# Nanobody recognition of an Escherichia coli adenylyltransferase/cytidyltransferase family protein

Target sequence: MKRFVTGLVVGKFAPLHCGHERLINTALAQCEELFIISYSVPEMPDCEPEKRLTWLQVRFPRATVLVLTPELIARYNFPAIPHNDADADIHRHYVATLCLQ

Starting nanobody: QVQLQESGGGLVQAGGSLRLSCAASGRFLFLYPMGWFRQAPGKEREFVATVSRLGDSTVYADFVKGRFTLSRDNAKNMVYLQMNSLKPEDTAVYYCGAVPSNYLVLSVDEYKYWGQGTQVTVSS

The site on this target combines strand residues, including E33, F35 and T64 to L66, with helical residues such as Q57, Y76 and C99 and the loops nearby. The nanobody meets it with all three CDR loops and its N-terminus. Residues are numbered sequentially along each chain, not by an antibody scheme. Every structure and binding outcome here is a prediction, with no measurement behind it. Each design edits the baseline, the best nanobody so far.

Design 1. P100K+N102D is predicted to impair binding severely. In the baseline's CDR3, P100 rests against target E33 and F35, while N102 lies against target Q57 and hydrogen-bonds to the backbone of A63 and V65. The variant has no reliable pose. It gives up both a rigid ring and a side-chain hydrogen-bond donor, and either loss could matter.

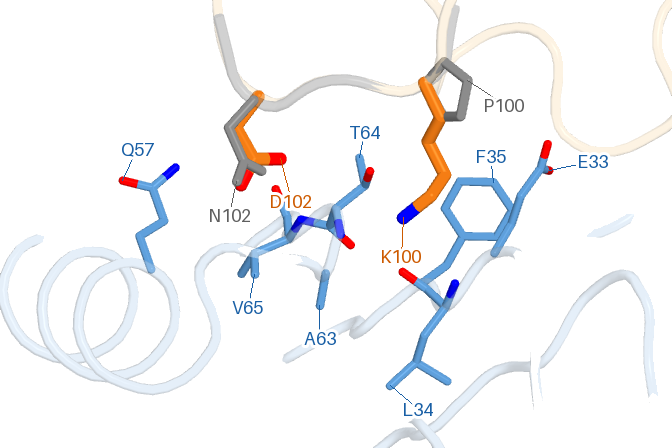
P100K+N102D overlaid on the earlier pose near target E33, F35, Q57, A63 and V65, with old side chains gray, new ones orange and target residues blue. Each close-up shows one of several predicted models, with close polar atoms joined by dashes; a bond that most other predictions lack is treated as absent in the text.

Design 2. S101L+N102M is also expected to hurt badly. Binder S101 only grazes target T64, but methionine cannot reproduce the hydrogen bonds of the N102 amide. With two CDR3 edits and no dependable pose, the cause stays open.

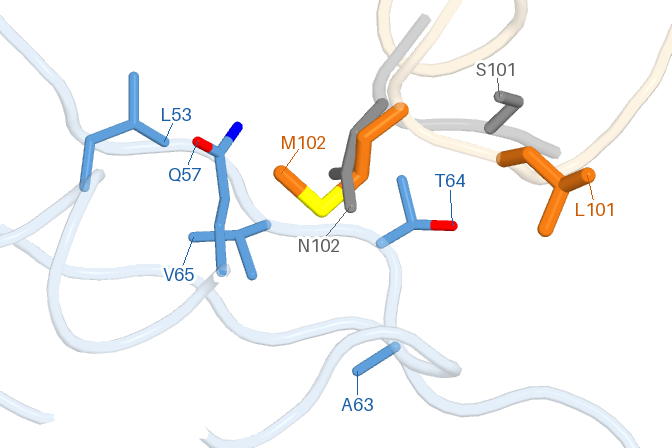
S101L+N102M near target Q57, A63, T64 and V65.

Design 3. F28L+L104V is predicted to improve binding. In CDR1, F28 packs against target L8, F35 and C99. Leucine gives up L8, keeps the other two and adds a backbone-to-backbone hydrogen bond with C99, perhaps because a smaller side chain lets the loop settle closer. CDR3 position 104 makes no lasting contact with either residue. The two contributions cannot be separated, and both edits enter the baseline.

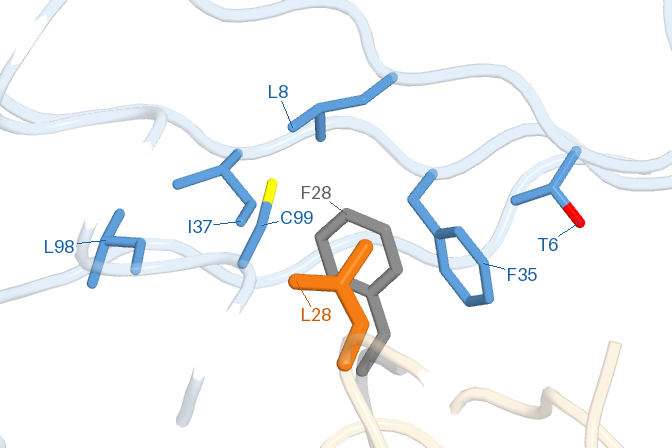
F28L among target L8, F35, I37, L98 and C99.

Design 4. With L31Y, predicted binding is greatly impaired. The CDR1 leucine sits against target F35 and L66. Tyrosine retains both, reaches T64 and V65, and hydrogen-bonds to the backbone of target I36, while binder F30 loses target Q101. The larger ring may disturb the loop's fit, though the contacts do not readily explain so large a penalty.

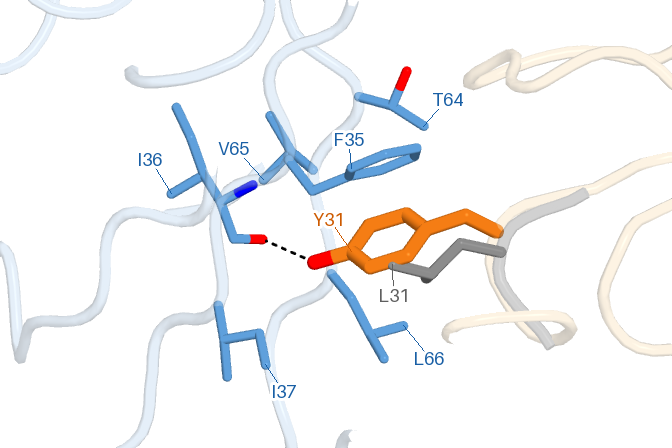
L31Y beside target F35, I36, T64, V65 and L66.

Design 5. Y32V is expected to hurt considerably. Binder Y32, in CDR1, hydrogen-bonds to target E33 and packs against F35. Valine has neither the hydroxyl nor the ring's reach, which may be why no credible pose emerges.

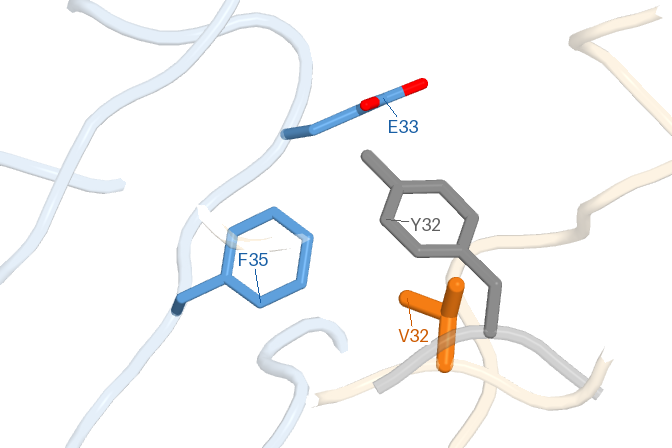
Y32V near target E33 and F35.

Design 6. P100L, on its own, is predicted to impair binding sharply. The proline's fit against target E33 and F35 gives way to an uncertain pose. Leucine is still nonpolar, so the compact shape of proline, or its restraint of the CDR3 backbone, is probably what counts.

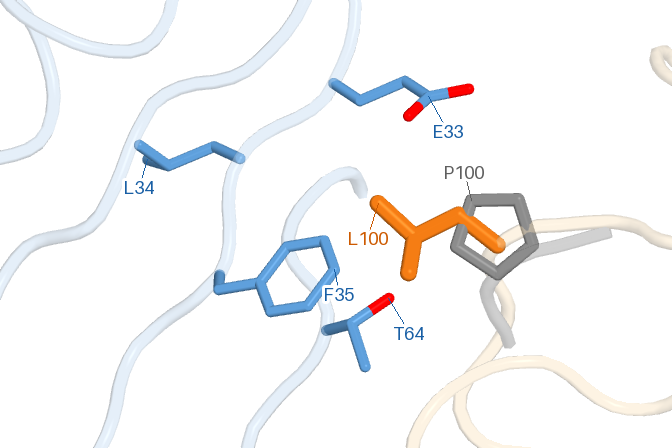
P100L near target E33, F35 and T64.

Design 7. D56L leaves predicted binding essentially unchanged. This CDR2 aspartate forms a salt bridge with target R75 in the starting model, but in the current baseline it merely brushes Y76. Leucine grazes both R75 and Y76, so one marginal contact replaces another. The baseline keeps D56.

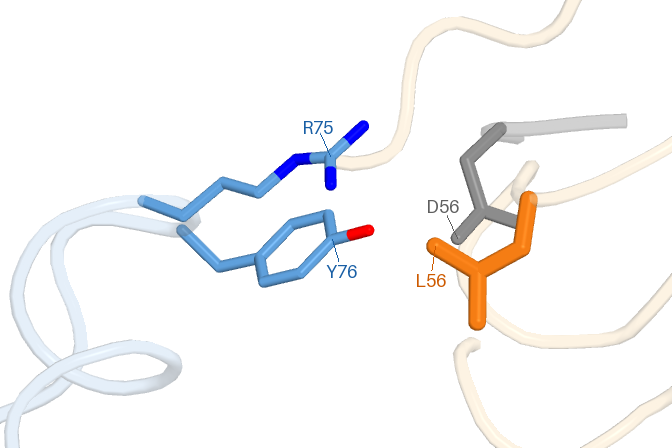
D56L beside target R75 and Y76.

Design 8. F30L+P100T is expected to hurt severely. In CDR1, F30 spans target L66, F78 and Q101, and leucine offers less surface to cover them. Threonine removes the CDR3 proline from beside target E33 and F35. The variant cannot be placed with confidence, and the F30 edit cannot be judged separately.

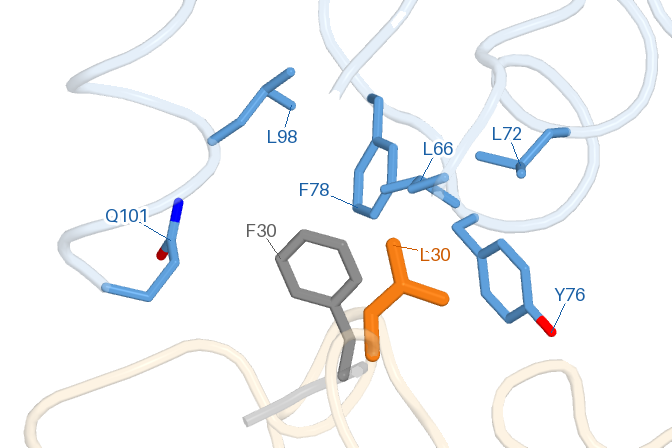
F30L near target L66, F78, L98 and Q101.

Design 9. L54M+S101G is predicted to impair binding greatly. In CDR2, L54 leans on target Y76, whereas methionine finds no steady partner. Binder G101 gains a backbone hydrogen bond to target T64, but the pose shifts. Binder R27 now engages target E33 and F35, and L28 moves to target F78, abandoning F35 and both its packing and its hydrogen bond with C99. The new contacts apparently do not make up for the old seating of CDR1.

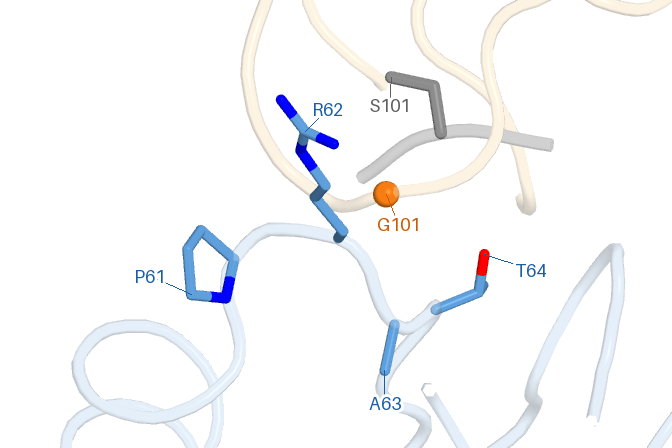
S101G beside target P61, R62, A63 and T64.

Design 10. For F30W+S101H, the prediction is again much weaker binding. Tryptophan enlarges the ring that lies against target L66, F78 and Q101, and histidine adds bulk where serine scarcely reaches target T64. Crowding at either place is plausible, but there is no trustworthy pose to show it.

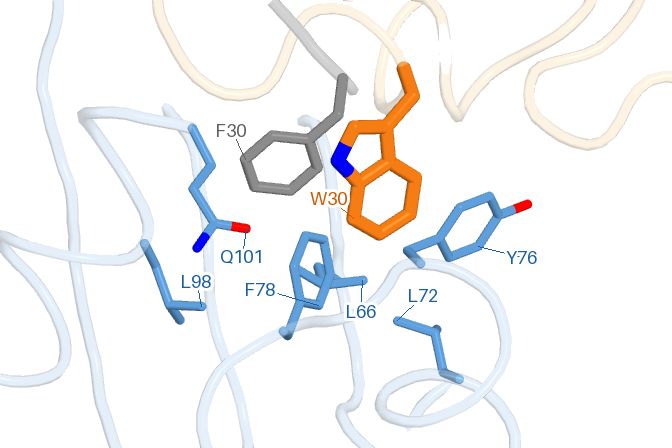
F30W near target L66, Y76, F78, L98 and Q101.

Design 11. L28G is expected to hurt badly. Glycine removes the side chain that packs against target F35 and C99, and the pose becomes uncertain. It could in principle still make the backbone hydrogen bond to C99, so position 28 seems to need hydrophobic bulk as well.

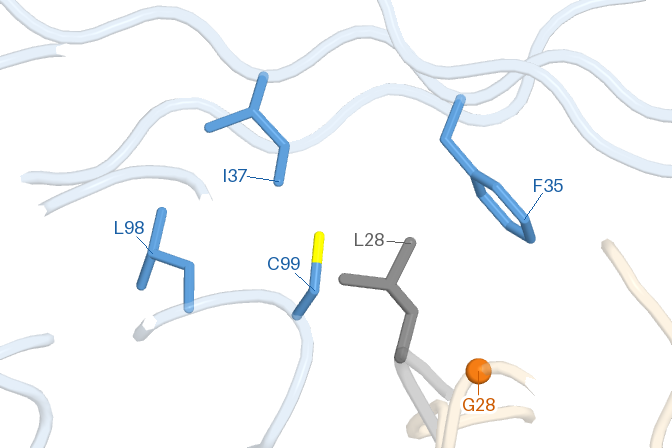
L28G overlaid on the earlier pose near target F35, I37, L98 and C99.

Design 12. Y103G is expected to help. The CDR3 tyrosine hydrogen-bonds to target Q57, and glycine makes no persistent contact, so the contacts do not account for the gain. Less bulk or a freer backbone might ease the fit of neighboring N102. G103 joins the baseline.

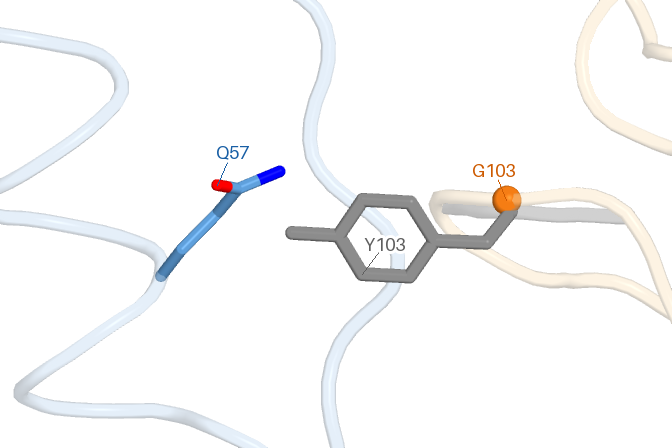
Y103G beside target Q57.

Design 13. L29V+D56F is predicted to improve binding. In CDR1, L29 just reaches target Q101, and valine has no steady contact. In CDR2, phenylalanine replaces a glancing contact with target R75 by packing against Y76, where a broad ring may do what leucine did not. Binder F30 also gains target L98, and binder Q1 gains backbone hydrogen bonds to target T6 and E33. Neither edit is tested alone, and both are carried forward.

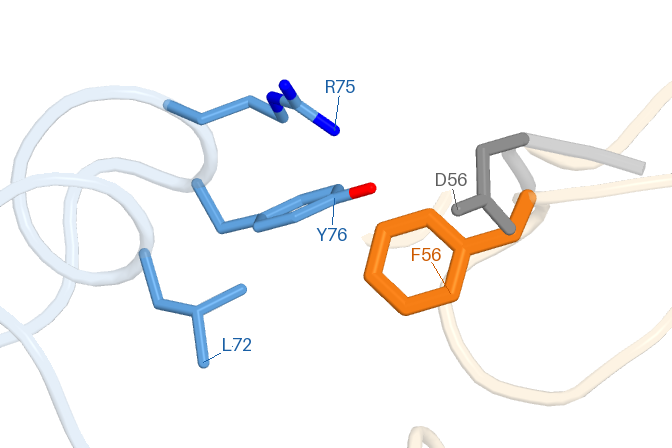
D56F beside target L72, R75 and Y76.

Design 14. Y32F+Y113N is predicted to impair binding heavily. Both binder tyrosines hydrogen-bond to target E33, with Y32 also packing against F35 and Y113, in CDR3, against E33 itself. Phenylalanine lacks the hydroxyl, and asparagine is much shorter than tyrosine. The lack of a reliable pose may reflect the loss of two partners for one carboxylate.

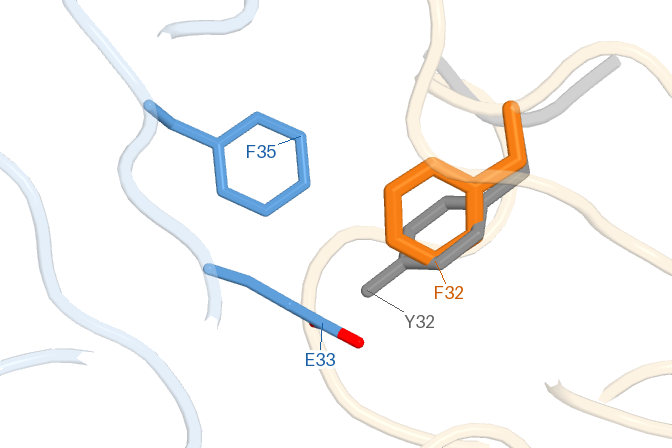
Y32F overlaid on the earlier pose near target E33 and F35.

Design 15. Y32F alone is expected to hurt greatly. The ring still packs against target F35, but its hydrogen bond to E33 is gone. Other contacts go with it: binder Q1 loses its bond to target E33, R27 loses target C99, and F30 loses target L98. Together with Y32V, this suggests that the hydroxyl helps hold the wider interface in place.

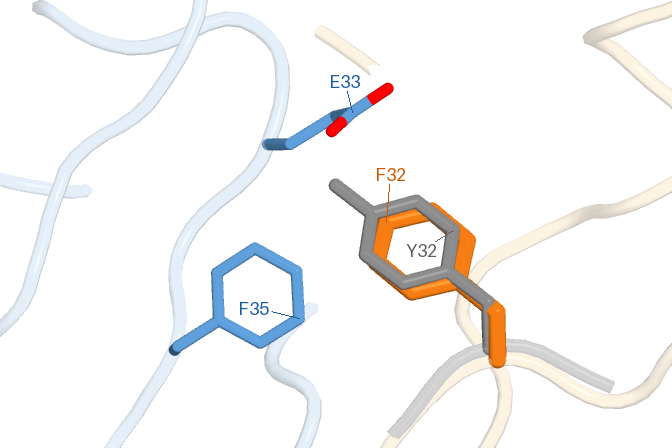
Y32F beside target E33 and F35.

Design 16. L31R brings a large predicted impairment. Leucine's contacts with target F35 and L66 disappear, and the nanobody adopts a different pose, with arginine against target Y76. A long, charged side chain probably suits the original nonpolar spot poorly. Like L31Y, this points to a preference for a compact hydrophobic residue.

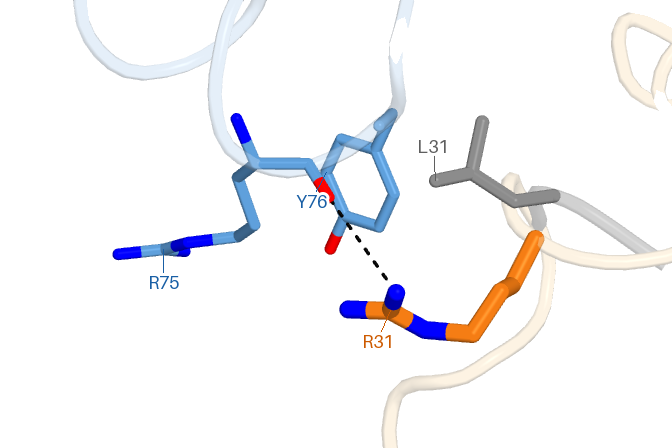
L31R near target R75 and Y76, with the old binder overlaid on the new pose.

Design 17. N102M+K112R is expected to hurt severely. Methionine removes the amide that bonds to the backbone of target A63 and V65. Arginine keeps the charge of CDR3 K112, which forms salt bridges with target E32 and E33, but changes its geometry. No convincing pose results. Every variant at position 102 fares poorly, although each carries a second edit.

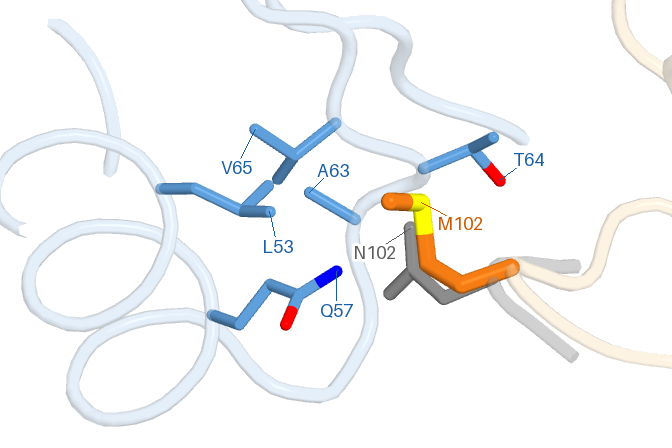
N102M overlaid on the earlier pose near target Q57, A63, T64 and V65.

The best nanobody overall is design 13, which carries F28L+L29V+D56F+Y103G+L104V. It is predicted to bind far better than the starting design, and its interface is modelled with confidence.

Final nanobody: QVQLQESGGGLVQAGGSLRLSCAASGRLVFLYPMGWFRQAPGKEREFVATVSRLGFSTVYADFVKGRFTLSRDNAKNMVYLQMNSLKPEDTAVYYCGAVPSNGVVLSVDEYKYWGQGTQVTVSS

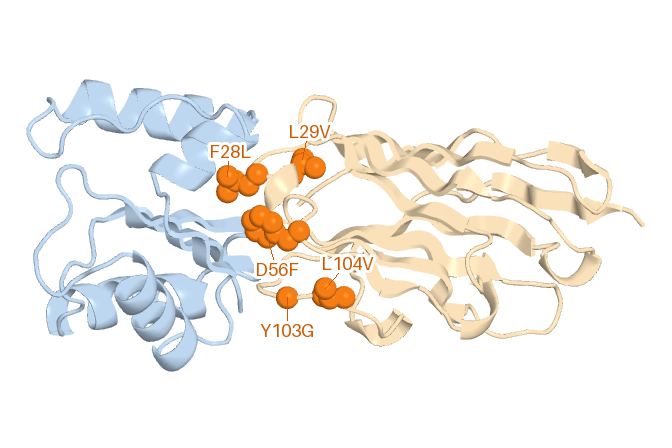
The final complex, with the target pale blue, the binder pale orange and side chains that differ from the start as orange spheres.

The predictions favor a binder that covers the nonpolar patch around target F35 with closely fitted side chains. That means leucine at binder 28, against target F35 and C99, leucine at 31, against target F35 and L66, and proline at 100, against target E33 and F35. Binder F30, L54 and F56 extend the packing toward target Y76 and F78, though the evidence for each comes from paired edits.

Among polar contacts, the best supported is the hydroxyl of binder Y32 on target E33, a residue also engaged by binder K112 and Y113. The amide of binder N102, facing the backbone of target A63 and V65, appears worth keeping, while glycine is favored over tyrosine at binder 103. The predictions disfavor stripping the side chain from binder 28, putting a bulky or charged residue at 31, removing the hydroxyl at 32 and replacing the proline at 100.